Engineer: The target is a bacterial Zn-ribbon domain-containing OB-fold protein: MIPIRYLYRIEIGPGRARRQATNGRAFGVDYGHVQEGPMTNIPAAAGSAAKLKPLRPGMFNLPAQADMPVRLLGNRCRACGEPFFPKRHYCAACTSGDLEDTGFSETGKIDTFTVVRQQPPGGAIAPPYAIVRVKLDDGPTVQTIATNCDPEKLKIGDRVQLIAHRVMDDEAGATVVSFMAQPVKQG

The starting design is a 67-residue minibinder: QTYDFERKEDESTRDFVKRVGRRFGLEMPLSEDLSDDELFEFLRQVLHIVYAGFDPDYEVTIEPLEQ

This is the structural model for those sequences.
């Protein structure tokens, strides 16, 4: 007797009733302009003073410059020790309301990843790149893009450091950053 | 867009997630320690990054259709 088959549906698309009515930040998707190669070498004088801002506030400590290490801002249950990112009001493991705000380690290990080698229709980011699942040394597991590396050379178990990496510039010329993982250089 | 997949009787969740990933052009060397929920959540997050980048208003869902 053949057992019951299991069917799964994957849905991908805009989740809210929000049309792209905002003049958007769009990563490679736009009706105006991802123009050419994003990064010219920045003129040292004016460009070195460019203001940073986070893509989403409150997720990590904002450093003075892009590509500097960051700590993710979350909390940890004082009753059972379970870490959370983003912050929670109650521990999901033991239900205690006694959580301590903390910045987690800048470093961790890759426990799973994938390399994106071709852009599907409608995809936002130009290949090749890797998406990594990082178990932080003292914190939770998080997922992000691997940067400043050859994505084809990543392996499970590689040590990585979280940095504030540029994702776009805003209309005022500020550099918008989010956290990404880069391999740890040998010391 | 909507995609439907059948998980086969003798297919572990790990193998299923890898097979679905390959349909999207992804090769996923997965740790042996991931639970079924972690495997599905990783696939969901990967597809979200692939299709939406950092756009928080994009959604990816993965739902069983039966029962």
């Amino acid at each position: 007797m053949i057992p019951i088959r299991y069917l799964y549906r994957i849905e991908i698309g805009p989740g809210r009733a929000r049309r792209q009515a905002t003049n958007g930040r769009a990563f490679g998707v736009d009706y105006g302009h991802v123009q050419e190669g994003p990064m010219t070498n920045i003129p040292a004088a004016a460009g070195s003073a460019a203001k940073l801002k986070p893509l989403r506030p409150g997720m990590f400590n904002l450093p003075a410059q892009a590509d500097m290490p960051v700590r993710l801002l979350g909390n940890r249950c004082r009753a059972c020790g379970e870490p959370f990112f983003p912050k929670r009001h109650y521990c999901a493991a033991c239900t205690s309301g006694d959580l301590e705000d903390t910045g987690f380690s800048e470093t961790g290990k890759i426990d799973t990843f994938t390399v994106v080698r071709q852009q599907p229709p409608g995809g936002a980011i130009a290949p090749p790149y890797a998406i990594v699942r990082v178990k932080l040394d003292d914190g939770p597991t998080v997922q992000t893009i691997a940067t400043n590396c050859d994505p084809e050379k990543l392996k499970i178990g590689d040590r990585v450091q979280l940095i504030a990496h540029r994702v776009m510039d805003d209309e005022a010329g500020a550099t918008v950053v989010s956290f990404m993982a880069q391999p740890v250089k040998q010391g | 867009q909507t995609y439907d997949f059948e998980r086969k009787e003798d297919e572990s969740t790990r193998d299923f997630v890898k097979r679905v990933g390959r349909r999207f052009g992804l090769e996923m060397p997965l740790s042996e320690d991931l639970s079924d929920d972690e495997l599905f959540e990783f696939l969901r997050q990967v597809l979200h990054i692939v299709y939406a980048g950092f756009d928080p208003d994009y959604e990816v869902t993965i739902e069983p259709l039966e029962q």

How does it sit?

Analyst: Its first and third strands pair with either side of the target stretch from Y6 to G15. Its second strand and second helix rest against target T112 to V116 and nearby residues. All structures and outcomes here are computed, not measured.

Engineer: Binder L34 rests on target T112, and F40 on target Y8. What does L34A+F40I do?

Analyst: It is predicted to destabilize the complex. Neither replacement keeps a steady contact, and binder L30 also leaves T112. Lost packing is the likely cause, though either mutation could be responsible.

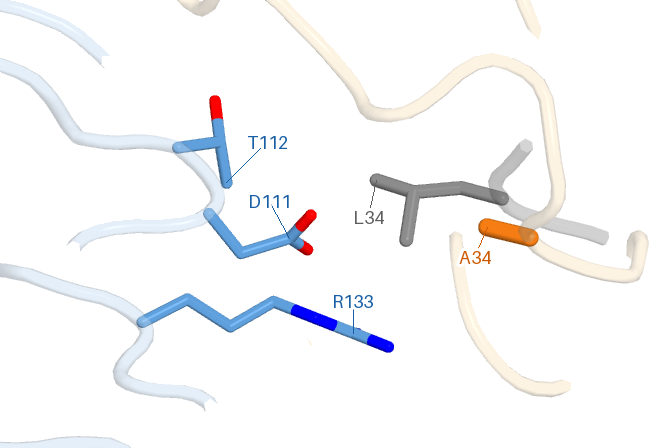
L34A near target D111, T112 and R133, with the old side chain gray, the new one orange and target residues blue. The close-ups each come from a single predicted structure, whose polar contacts are dashed; some don't hold up in repeat predictions, and the text doesn't count them.

Engineer: And L34E+D57Q? Binder D57 hydrogen-bonds to target G15 through its backbone and touches R18.

Analyst: Predicted stability is about the same. E34 forms a salt bridge with target R133 while binder E38 loses its own, and Q57 only grazes the target. Gains and losses may cancel.

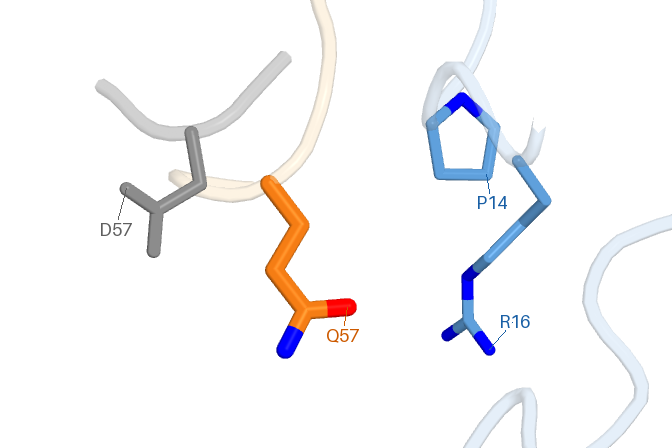
D57Q near target P14 and R16, with the old binder overlaid on the new pose.

Engineer: Binder E6 packs against target R5 and forms a salt bridge with it. What about E6G?

Analyst: The prediction hardly moves. Glycine merely brushes target Y6 and L7, so that salt bridge appears dispensable.

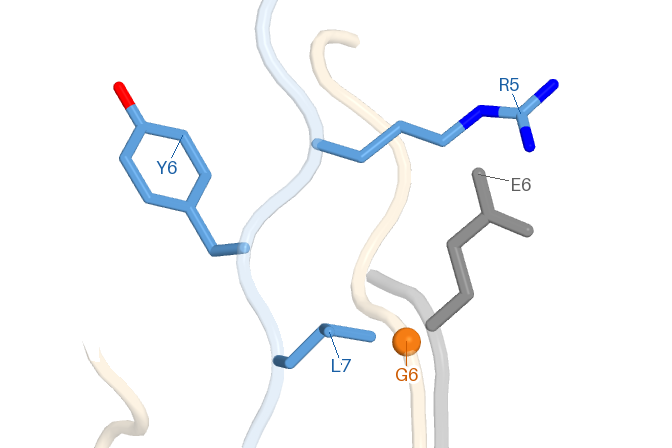
E6G beside target R5, Y6 and L7.

Engineer: How does V60L+Q67N fare? Binder V60 touches target I12, while Q67 has no steady partner.

Analyst: No real change is predicted. L60 reaches target I10 as well as I12, and N67 meets target I4, but binder F24 leaves I12. Packing seems mostly redistributed.

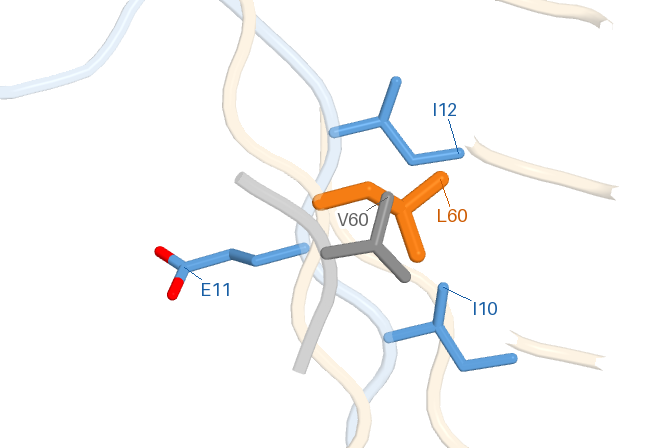
V60L beside target I10, E11 and I12.

Engineer: Take V50Q+P64R. Binder V50 packs on target V116 and P120 and has a backbone hydrogen bond to A124. Binder P64 lies on target Y8.

Analyst: This mutant is predicted to stabilize the complex greatly and becomes the parent sequence. Q50 keeps the packing and hydrogen-bonds to the target's Q118 backbone instead of A124. R64 covers target Y6 as well as Y8. Binder G25 and E27 gain backbone bonds to target R117 and V115, and E27 forms a salt bridge with R117. Better strand pairing plausibly contributes, but neither mutation can be credited alone.

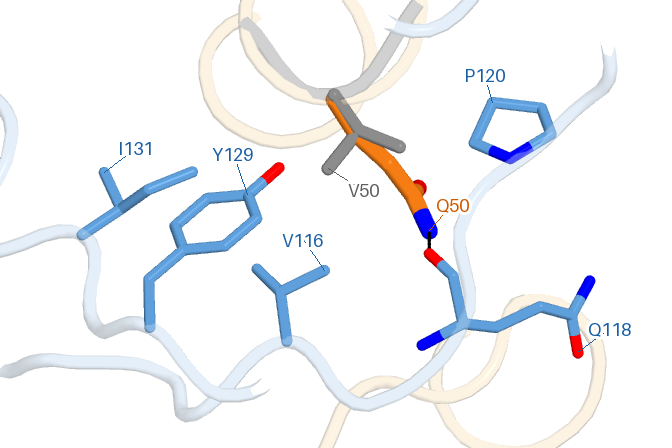
V50Q among target V116, Q118, P120, Y129 and I131.

Engineer: In this parent, binder D4 has a salt bridge to target R9, and E6 only skims target R5 to L7. What of D4E+E6P?

Analyst: Stability is predicted to stay level. E4 retains the bridge and packs on R9, and both new residues touch target L7, to no evident benefit.

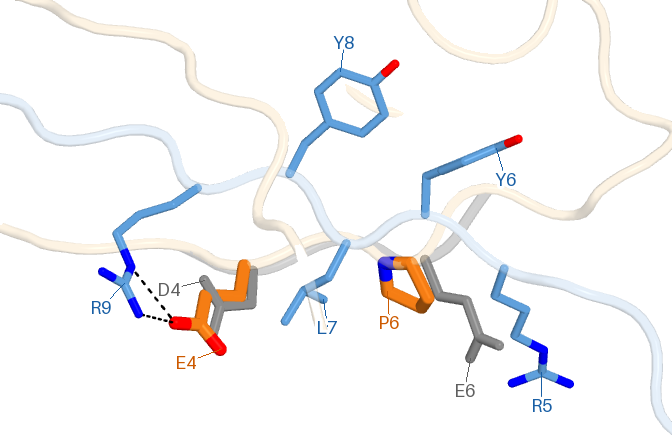
D4E+E6P along target R5 to R9.

Engineer: And D4E alone, opposite that same arginine?

Analyst: It comes out neutral in the prediction. Glutamate keeps the bridge and leans on target R9, suggesting that either acid serves.

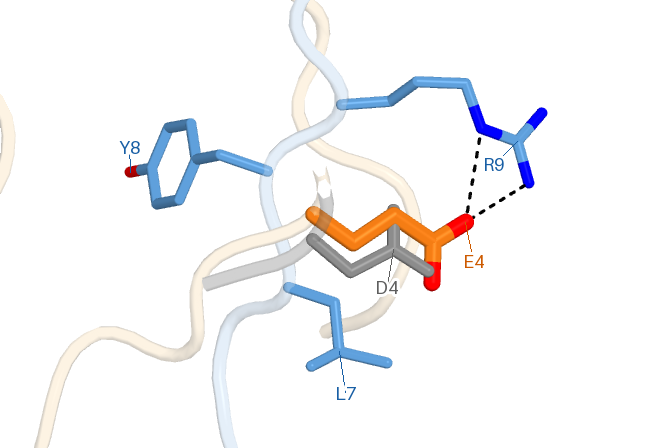
D4E beside target L7, Y8 and R9.

Engineer: Binder F42 spans target T112, F113, T114, R133 and Q143. What happens with F42T?

Analyst: Predicted stability barely shifts. Threonine makes only glancing contact, while binder L26 gains packing on target T114 and binder E27 loses its hydrogen bond there. The contacts don't explain why losing the ring costs so little.

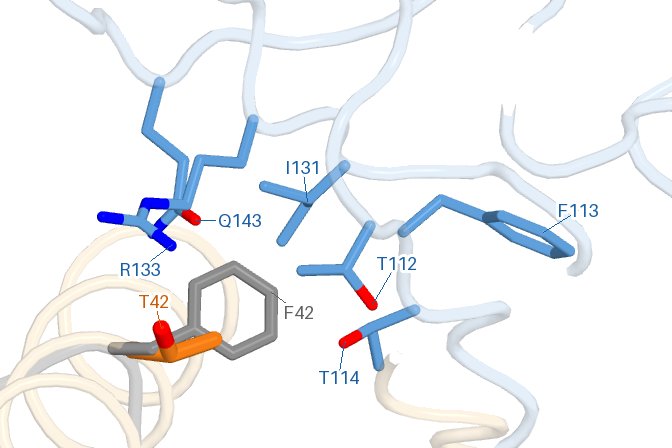
F42T facing target T112, F113, T114, I131, R133 and Q143.

Engineer: Consider F54A+Y58H. Binder F54 nestles against target L55, I145, V167 and M180, and Y58 against target G13 and P14.

Analyst: The pair is predicted to destabilize the complex severely. A54 has no steady contact, H58 keeps only G13, and binder I49 loses target I145. Emptying a hydrophobic pocket is a likely cause, although Y58H may share the blame.

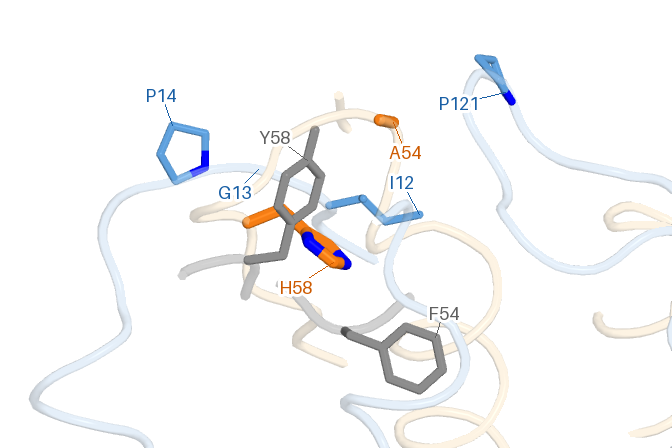
F54A+Y58H with target I12, G13, P14 and P121, the old binder overlaid on the new pose.

Engineer: What about E6P+F40L, with binder E6 skimming the target and F40 on target Y8?

Analyst: The complex is predicted to be about as stable as before. P6 stays peripheral, and L40 still meets Y8, apparently standing in for the ring. Binder Q67 gains a backbone bond to target R5, without evident effect.

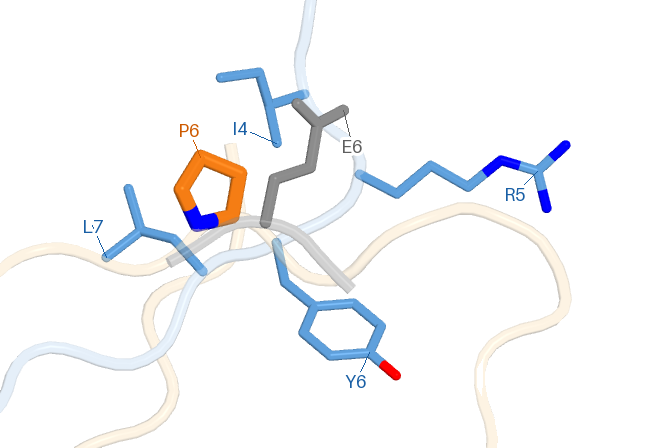
E6P near target I4, R5, Y6 and L7.

Engineer: Binder Q50 engages target V116, P120 and the Q118 backbone, and V60 packs on target I12. How does Q50N+V60E do?

Analyst: It is predicted to destabilize the complex sharply. The model cannot place this mutant reliably, so its contacts are unknown. Asparagine may be too short to reach Q118, and glutamate may put a charge against a greasy surface, but the effects cannot be separated.

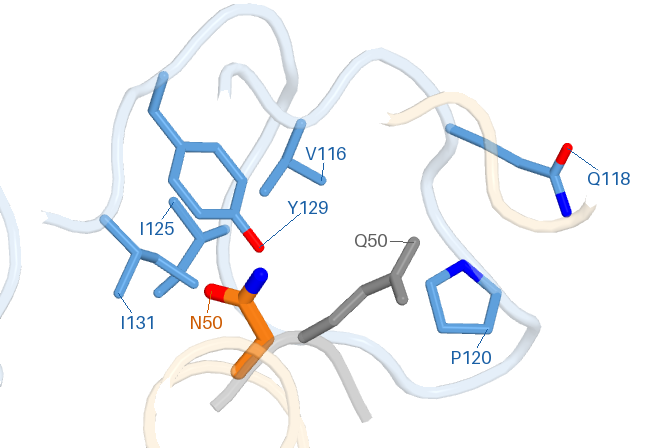
Q50N overlaid on the parent's pose, near target V116, Q118, P120, I125, Y129 and I131.

Engineer: What does F40L do by itself, where the binder's ring meets target Y8?

Analyst: It leaves predicted stability essentially unchanged. Leucine holds the contact, which beta-branched isoleucine lost alongside L34A, so shape may matter more than aromaticity.

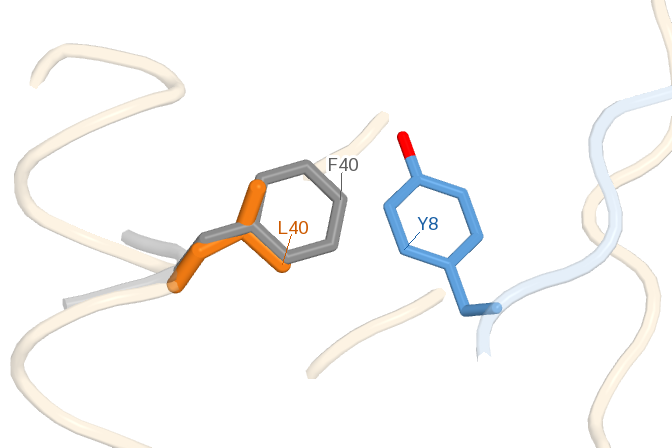
F40L beside target Y8.

Engineer: Binder P29 rests on target F113. What about P29H?

Analyst: This mutation is predicted to stabilize the complex, and it joins the parent sequence. H29 keeps the packing and adds a backbone hydrogen bond with F113, though binder M28 leaves target T114. Proline has no backbone NH, so replacing it probably lets the strands pair more fully.

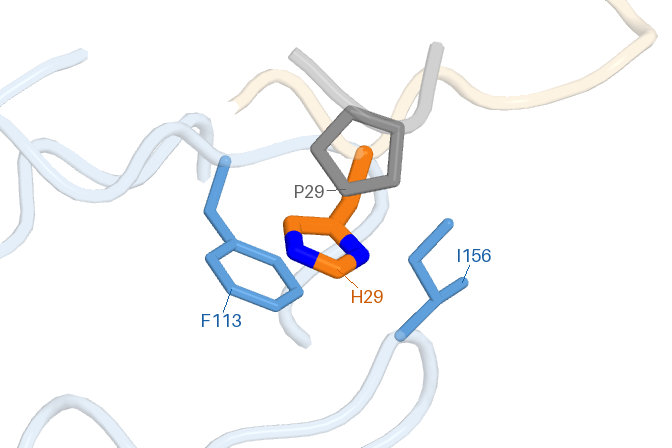
P29H near target F113 and I156.

Engineer: Binder Q45 both touches and hydrogen-bonds to target Q143. And Q45V?

Analyst: The predicted effect is negligible. Valine keeps only the packing, so the hydrogen bond seems to add little.

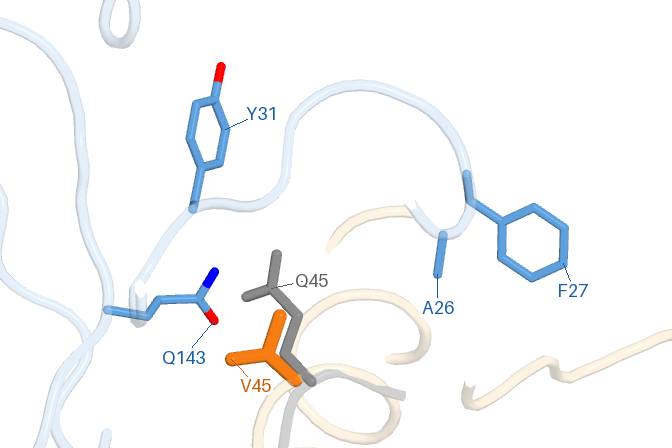
Q45V with target A26, F27, Y31 and Q143.

Engineer: What comes of K8Y, at a binder loop position without a steady target contact?

Analyst: Nothing much changes in the prediction. The tyrosine finds no lasting partner either, which probably explains it.

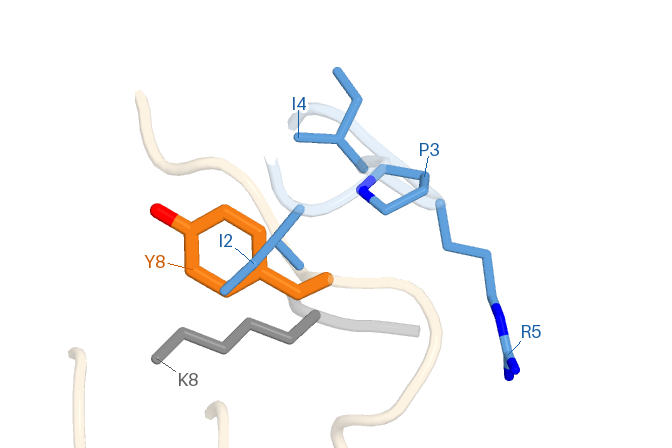
K8Y near target I2, P3, I4 and R5.

Engineer: And L43M+E66M? Binder L43 grazes target I10, and E66 has no regular partner.

Analyst: Predicted stability holds steady. M43 still only grazes I10 and M66 stays unengaged. Binder F24 now reaches I10, apparently to little effect.

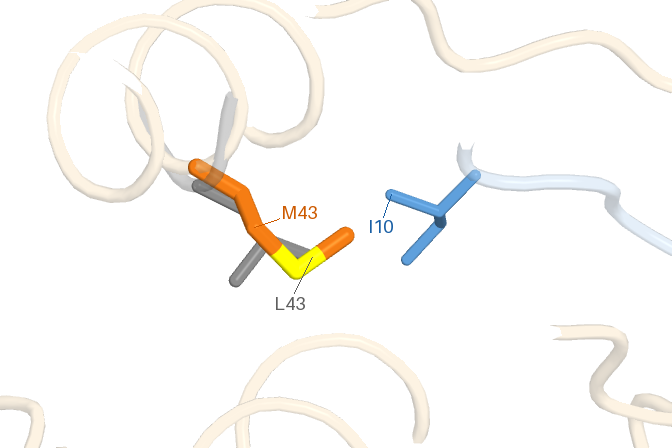
L43M beside target I10.

Engineer: Which design is best overall?

Analyst: The one carrying P29H+V50Q+P64R, predicted to form a far more stable complex than the start, with a confidently modelled interface: QTYDFERKEDESTRDFVKRVGRRFGLEMHLSEDLSDDELFEFLRQVLHIQYAGFDPDYEVTIERLEQ

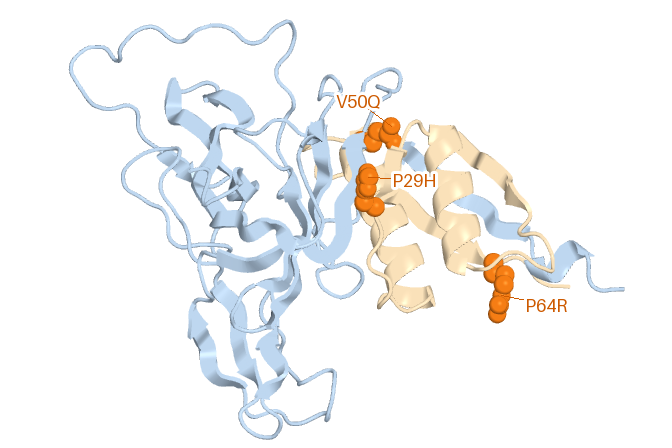
The final complex, with the target pale blue, the binder pale orange and side chains that differ from the start as orange spheres.

Engineer: So what does this target want from a binder?

Analyst: The predictions favor backbone pairing on both sides of target Y6 to G15, and along target F113 to R117. The latter benefits from a backbone NH at binder position 29, supplied here by histidine. They also favor glutamine at binder 50, reaching the target's Q118 backbone, together with arginine at 64, over target Y6 and Y8.

On the binder, keep aromatics at 54, for the pocket around target L55, V167 and M180, and at 58, against target P14. Keep valine or leucine at 60 for target I12, and phenylalanine or leucine at 40 for target Y8. Binder positions 6, 8, 42 and 45 look tolerant, and either acid suits 4.

Avoid proline at 29, shrinking 54 and 58 together, shortening 50 while charging 60, and combining alanine at 34 with isoleucine at 40. Those paired warnings do not establish which member is at fault.